# Maturing a Minibinder Against a Bacteroidota Flavodoxin

The target is a flavodoxin from Bacteroidota, and the binder is a small helical protein.

Target sequence: MKTAIIFSSKHGTTEKVAGILAENLGKENISLINLKKDKNPDLNAYDSVILGTAIYAGNPIKNIKSFALKNESNLKNKKVGLFICGMDPGKEKQEEQMKASFPDSLMQQAKTKHYLGGEFIFEDMNFFERFIIKKISKAEKSISLIHHENIKKFVEEFKDEENPVET

Starting binder sequence: PPKPPIDEEEFERMLRRVARERSEEALDRFLEFISQYEPEAVREAAYRFQSSVSGEDDEGALIARILQIIVAFV

Co-folded model of the target and the binder:
Amino acid sequence: MKTAIIFSSKHGTTEKVAGILAENLGKENISLINLKKDKNPDLNAYDSVILGTAIYAGNPIKNIKSFALKNESNLKNKKVGLFICGMDPGKEKQEEQMKASFPDSLMQQAKTKHYLGGEFIFEDMNFFERFIIKKISKAEKSISLIHHENIKKFVEEFKDEENPVET
Amino acid sequence: PPKPPIDEEEFERMLRRVARERSEEALDRFLEFISQYEPEAVREAAYRFQSSVSGEDDEGALIARILQIIVAFV
Repeated sequence: MKTAIIFSSKHGTTEKVAGILAENLGKENISLINLKKDKNPDLNAYDSVILGTAIYAGNPIKNIKSFALKNESNLKNKKVGLFICGMDPGKEKQEEQMKASFPDSLMQQAKTKHYLGGEFIFEDMNFFERFIIKKISKAEKSISLIHHENIKKFVEEFKDEENPVET
Repeated sequence: PPKPPIDEEEFERMLRRVARERSEEALDRFLEFISQYEPEAVREAAYRFQSSVSGEDDEGALIARILQIIVAFV
């Protein structure tokens, strides 16, 4: 069984989360596909698909949604998982963002759908950006808001329900 | 009494000033401005501004980063 994790990211955060999912699912059967680099992956090669995007000012939420709409019929008969990466702490807003990121049909079809969080990596920021985040958050170093519990649940749900949940 | 809705034009203007001036003074004025409103109102204004921000230049990229920080921590 081959799985594609298709994500839209120019920065490292969404790609990092996709990599963590691949490690937990078993990397040997996972292809990581950045939609900005491979705009038209061949879905026929995969039995399962995970779609992931970031919450970002303006775009690229639309990239993954547009891809999903274009491939809706091909995705209909596959196992689908959905995730977004974002920094909002409110669960109601997280759910709203999830619904906005994907077609309704995939939201209903998906075996798992979760908000997986993200990171503020200070090494990727210039001096003023680090000054801003330190002043607002009171943090002195890079901030991880990755939802590891949600990643665990994502992996458990995405692995067939006939596979027992590990404790 | 109920708080007035956030002045979104002022929110955008002040944040652009932060990104243009890149100064602690501009940032402190902006933070004082948003402190007058409920966090949810501030986050909603941030989301609405995010949809219109171009990240093509340095000012727009900085605004996008600040908005991301606001939604995470405010």

Every structure and every outcome below was computed by structure prediction; none was measured at the bench.

## Round 1: E24D/L62F

We logged E24D/L62F, and predicted affinity for the target was far worse. The starting design remained the reference. On helix 2, D24 kept E24's packing on the target's F131 and its salt bridge with K135. On helix 4, F62 held L62's contacts with F128 and E129 and added I132, while the binder's V18 lost F128. The bulkier ring may have crowded its neighbors, though the contacts alone don't account for so large a drop.

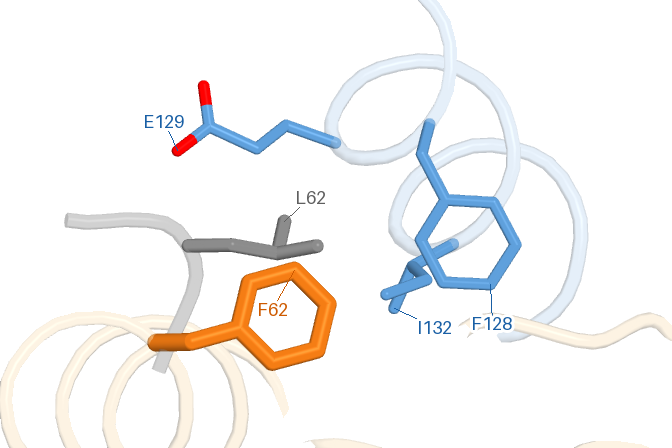
Close-up of L62F beside the target's F128, E129 and I132, with the old side chain in gray, the new one in orange and the target's residues in blue. Dashes in these pictures mark polar contacts in a single prediction; the text counts only contacts that most of the models share.

## Round 2: D28R/I69R

The change was D28R/I69R, and its predicted effect on the binder's hold was much looser. The reference stood. D28, on helix 2, had formed a salt bridge with the target's K135. I69, on helix 4, had packed against F120, I133 and I136. Neither arginine could be placed reliably in the model. A likely reason is charge: one arginine would face a lysine of like charge, and the other would sit among nonpolar side chains.

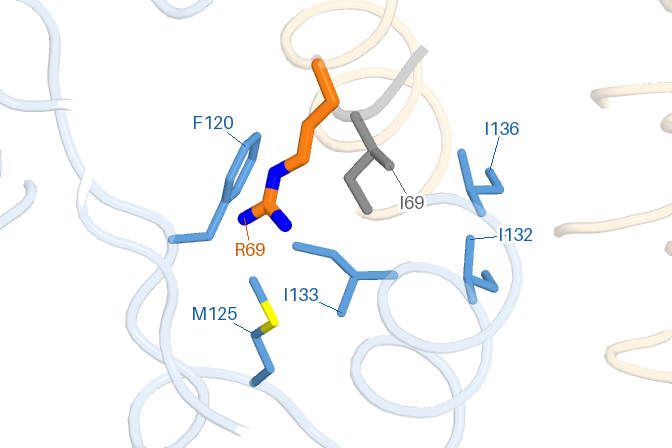
Close-up of I69R, laid onto the earlier design's pose, near the target's F120, M125, I132, I133 and I136.

## Round 3: E44D/A72I

Benchmarked against the reference, the E44D/A72I variant was predicted to bind less well, so it was set aside. Residue 44, on helix 3, had no steady contact with the target before or after. On helix 4, I72 touched the same target residues as A72 had, M87 and F120. The contacts therefore don't explain the result; isoleucine's extra bulk may have been hard to fit.

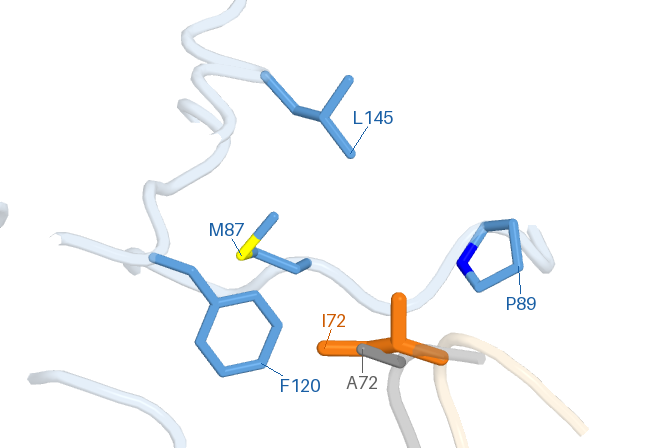
Close-up of A72I with the target's M87, P89, F120 and L145.

## Round 4: A64N/A72Y

With A64N/A72Y in place, the binder was predicted to underperform the reference, which carried on unchanged. Both residues sit on helix 4. N64 packed on the target's A57, where A64 had made only marginal contact with Y56 and A57. Y72 kept F120 but exchanged M87 for L145, and the binder's V71 picked up P89. The large tyrosine may have suited this spot poorly, but the two mutations were not separated.

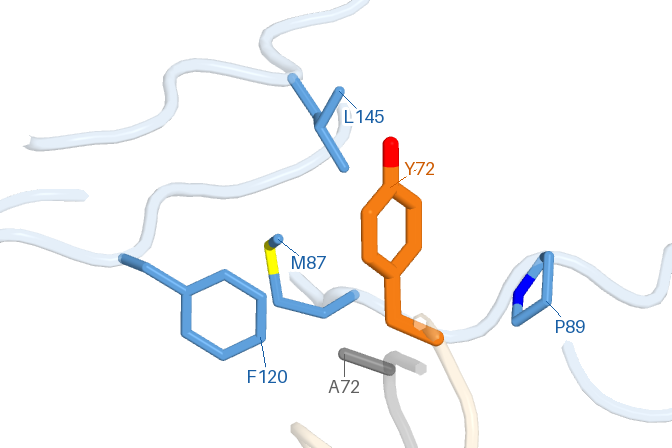
Close-up of A72Y with the target's M87, P89, F120 and L145.

## Round 5: E44Y/I69L

The verdict on E44Y/I69L was reduced predicted binding, and the reference was kept. Y44 found no steady contact on the target. L69 retained I69's packing on F120, I133 and I136 and added I132, which the binder's L62 now reached too. In exchange, the binder's F73 lost I133. The new contacts brought no predicted benefit, and the contact changes don't show why.

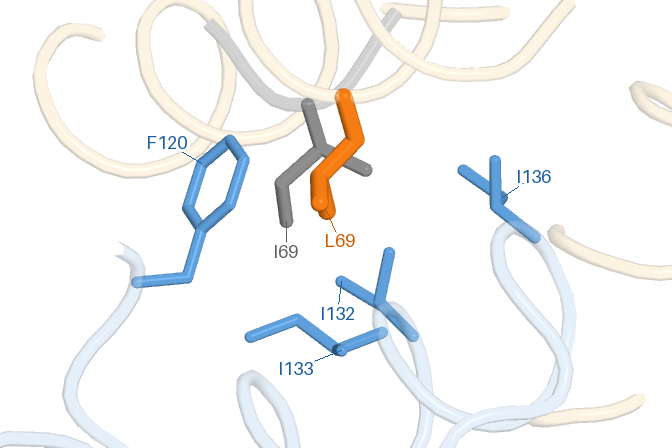
Close-up of I69L with the target's F120, I132, I133 and I136.

## Round 6: L31I/G55Q

After L31I/G55Q, the binder was predicted to bind more loosely, so neither mutation was carried forward. On helix 2, L31 had packed on the target's K135 and I136; I31 kept only K135. In the loop before helix 4, Q55 packed on Y56, which G55 had scarcely met. The lost nonpolar contact with I136 may have outweighed that gain.

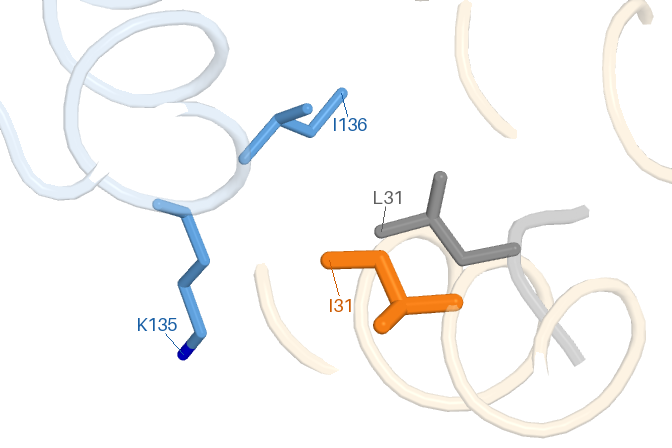
Close-up of L31I with the target's K135 and I136.

## Round 7: P5V/R65L

We logged P5V/R65L, and predicted affinity for the target improved. Both mutations entered the new reference. Residue 5, in the N-terminal loop, had no steady contact in either version. On helix 4, R65 had packed on the target's M125 and E129 and formed a salt bridge with E129. L65 gave up the bridge, kept the packing and added F120. The binder's V71 gained D88, while F73 lost I133. Leucine probably suits the nonpolar F120 and M125 better than a charged side chain does.

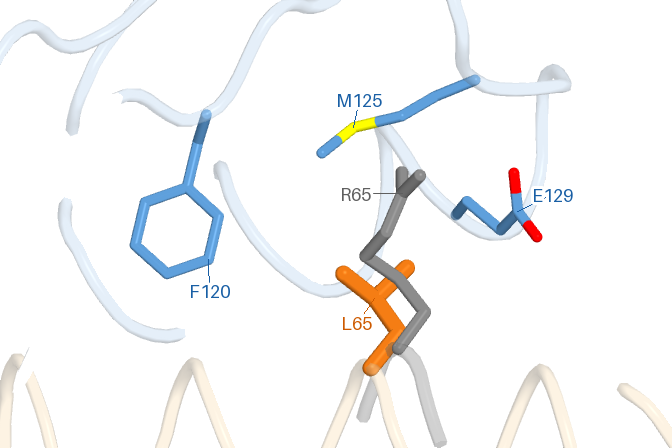
Close-up of R65L with the target's F120, M125 and E129.

## Round 8: E24D/L27F/L62A/A72L

The change was E24D/L27F/L62A/A72L, and its predicted effect on the binder's hold was much looser. The P5V/R65L reference stayed. D24 kept the target's F131 but lost the salt bridge with K135. F27 added K135 and I136 to its packing on F131 and I132, A62 still met F128, and L72 spread across M87, P89, F120 and L145. Elsewhere, the binder's L31 lost I136, Y47 its hydrogen bond to D88, and Q50 its packing on A57. The added bulk at 27 and 72 may have displaced those neighbors.

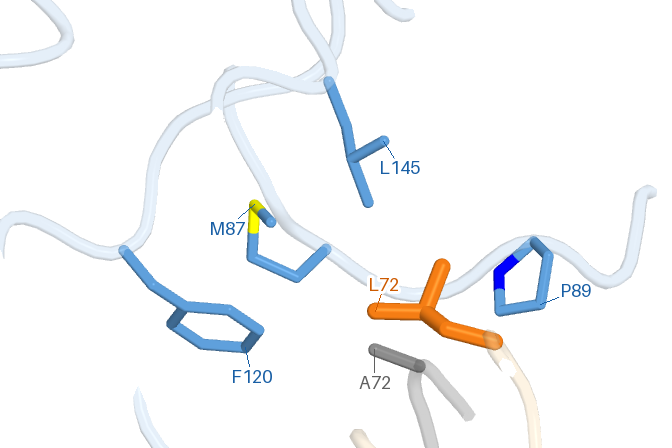
Close-up of A72L with the target's M87, P89, F120 and L145.

## Round 9: Y47H/S54Y/L67Y/F73N

Benchmarked against the reference, the Y47H/S54Y/L67Y/F73N variant was predicted to bind far less well and was dropped. H47, on helix 3, preserved Y47's hydrogen bond to the target's D88 and its packing on K93, but no longer packed on D88. Y54 made no steady contact, while Y67 gained A57 and G58. Near the end of helix 4, F73 had packed on F120, S137 and I143; N73 kept only S137. A polar asparagine is probably a poor replacement for an aromatic ring there.

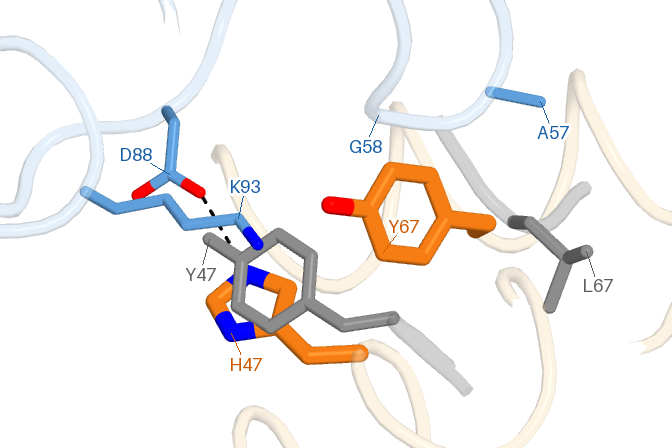
Close-up of Y47H and L67Y with the target's A57, G58, D88 and K93.

## Round 10: V18I/E24P

With V18I/E24P in place, the binder was predicted roughly to match the reference, and the mutations were not adopted. On helix 1, I18 packed on the target's F128 just as V18 had, a modest change in size between nonpolar side chains. At the start of helix 2, P24 still packed on F131 but lost the salt bridge with K135. That bridge may therefore contribute little overall.

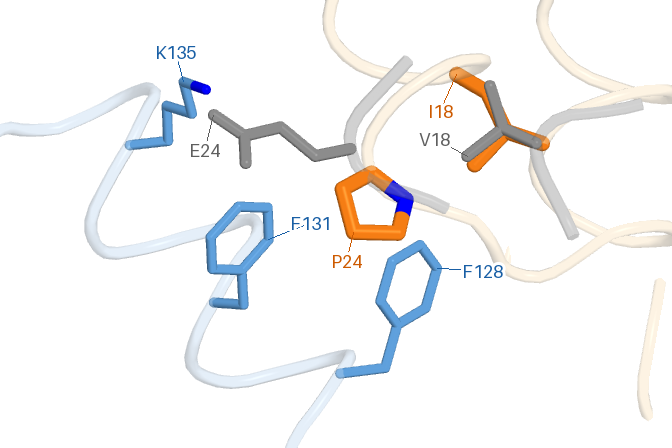
Close-up of V18I and E24P with the target's F128, F131 and K135.

## Round 11: S23N/E24Y/L31Y/L65K

The verdict on S23N/E24Y/L31Y/L65K was reduced predicted binding, leaving the reference in place. N23 stayed at the margin of the target's F128, as S23 had. Y24 packed on F128 and F131 without the salt bridge to K135, and Y31 kept L31's contacts with K135 and I136. K65 gained a salt bridge with E129 but lost F120 and M125. A charged side chain at 65 again seems a poor match for those nonpolar neighbors.

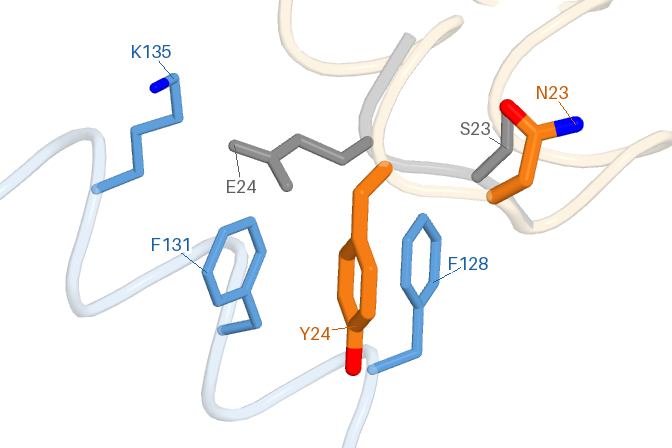
Close-up of S23N and E24Y with the target's F128, F131 and K135.

## Round 12: A72P/F73M

After A72P/F73M, the binder was predicted to bind more loosely, and the reference held. P72 packed on the target's M87 instead of F120. M73 kept S137 and I143 but exchanged F120 for I136. The binder's L65 also lost F120. Losing F73's aromatic ring beside F120 may have contributed, though the proline came with it.

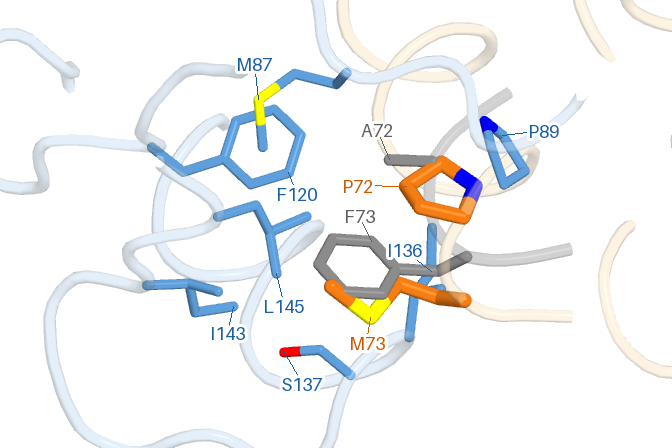
Close-up of A72P and F73M with the target's M87, P89, F120, I136, S137, I143 and L145.

## Round 13: Q50W/L62Y/A64V/F73K

We logged Q50W/L62Y/A64V/F73K, and predicted affinity for the target was far worse, so the reference was retained. W50 added G58 to Q50's contact with A57, and V64 added Y56 to A64's. Y62 kept F128, gained E129 and I132, and formed a hydrogen bond to N126. K73, however, kept only S137, losing F120 and I143. Placing a charge at this largely nonpolar site is a plausible cause.

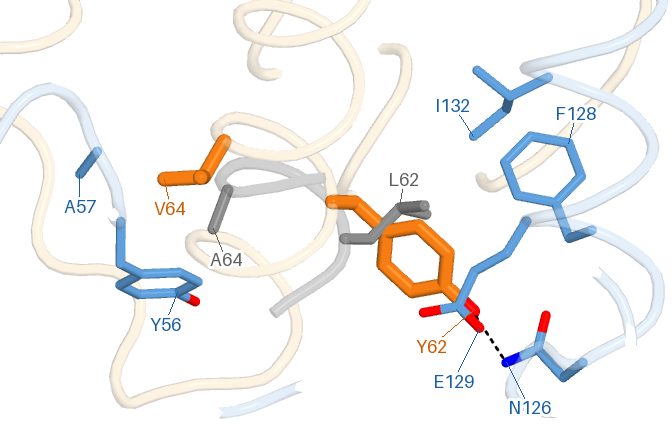
Close-up of L62Y and A64V with the target's Y56, A57, N126, F128, E129 and I132.

## Round 14: A61S/Q68D

The change was A61S/Q68D, and its predicted effect on the binder's hold was tighter. Both mutations joined P5V/R65L in the reference. At the start of helix 4, S61 formed a hydrogen bond to the target's Y56, where A61 had made no steady contact. Farther along, D68 kept Q68's packing on F120 and added a side-chain hydrogen bond to the backbone of A57. These new polar contacts may explain the gain, but their shares can't be separated.

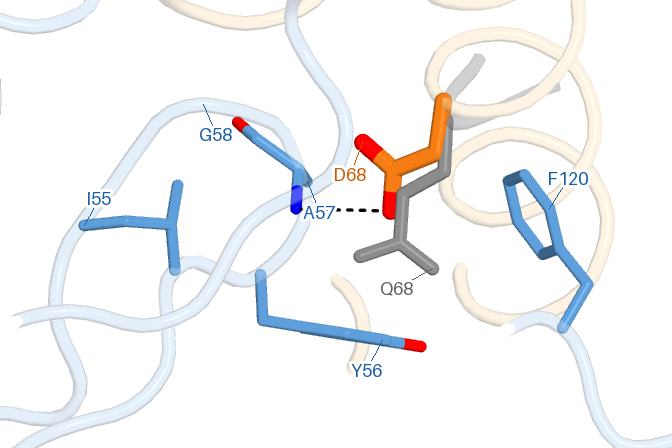
Close-up of Q68D with the target's I55, Y56, A57, G58 and F120.

## Round 15: E24Q/D28N/G55V/I69A

Benchmarked against the reference, the E24Q/D28N/G55V/I69A variant was predicted to bind better, and all its mutations were adopted. Q24 kept the target's F131, but both it and N28 gave up salt bridges with K135. V55 packed on K10 and made a backbone hydrogen bond to it. A69 kept I136 and released F120 and I133. Around them, the binder's Q50 gained a backbone hydrogen bond to N59, L65 gained I133 and L67 gained A57, while A72 lost F120. The new contacts may have offset the lost ones.

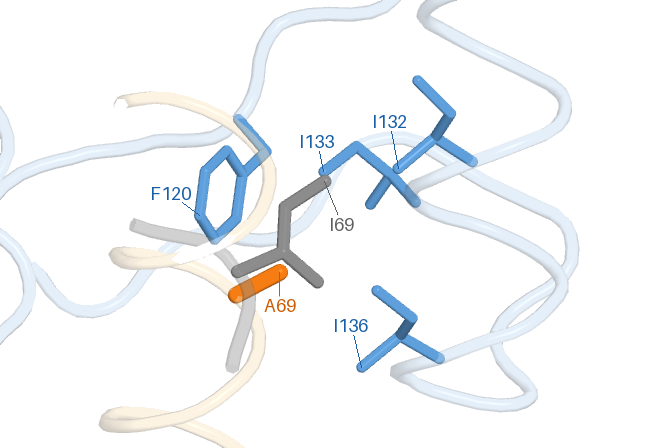
Close-up of I69A with the target's F120, I132, I133 and I136.

## The final design

This last variant was the best overall, and was predicted to bind far better than the starting design. It carries P5V, E24Q, D28N, G55V, A61S, R65L, Q68D and I69A.

Final binder sequence: PPKPVIDEEEFERMLRRVARERSQEALNRFLEFISQYEPEAVREAAYRFQSSVSVEDDEGSLIALILDAIVAFV

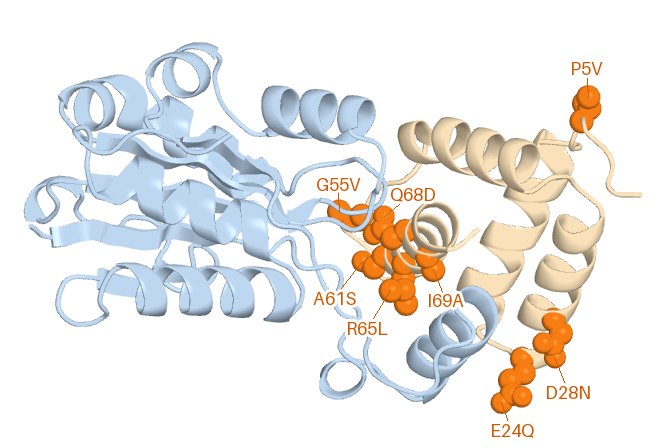
The whole final complex, with the target in pale blue, the binder in pale orange and the side chains that differ from the start as orange spheres.

## What this target wants from a binder

The predictions favor a nonpolar face on helices 2 and 4, set against the target's F120, F128, F131, I132, I133 and I136. Position 65 favors leucine over arginine or lysine. Position 73 favors phenylalanine; asparagine, lysine and methionine all came in weaker variants. Leucine is the safest choice at 31 and 62, since every replacement tried there accompanied a loss. All these comparisons involved combined mutations, so the evidence for any single position is suggestive.

Size matters too. Alanine at 72 outlasted isoleucine, tyrosine, leucine and proline, and alanine at 69 belonged to a favored combination, whereas leucine and arginine there did not.

Polar groups look useful near the target's Y56 and A57, where S61 and D68 form hydrogen bonds, and V55 may help at K10. Salt bridges with K135 seem dispensable: the best design has neither of the original ones. The predictions advise against positive charge at 28, 69 or 73, and against assuming that more contacts mean tighter binding.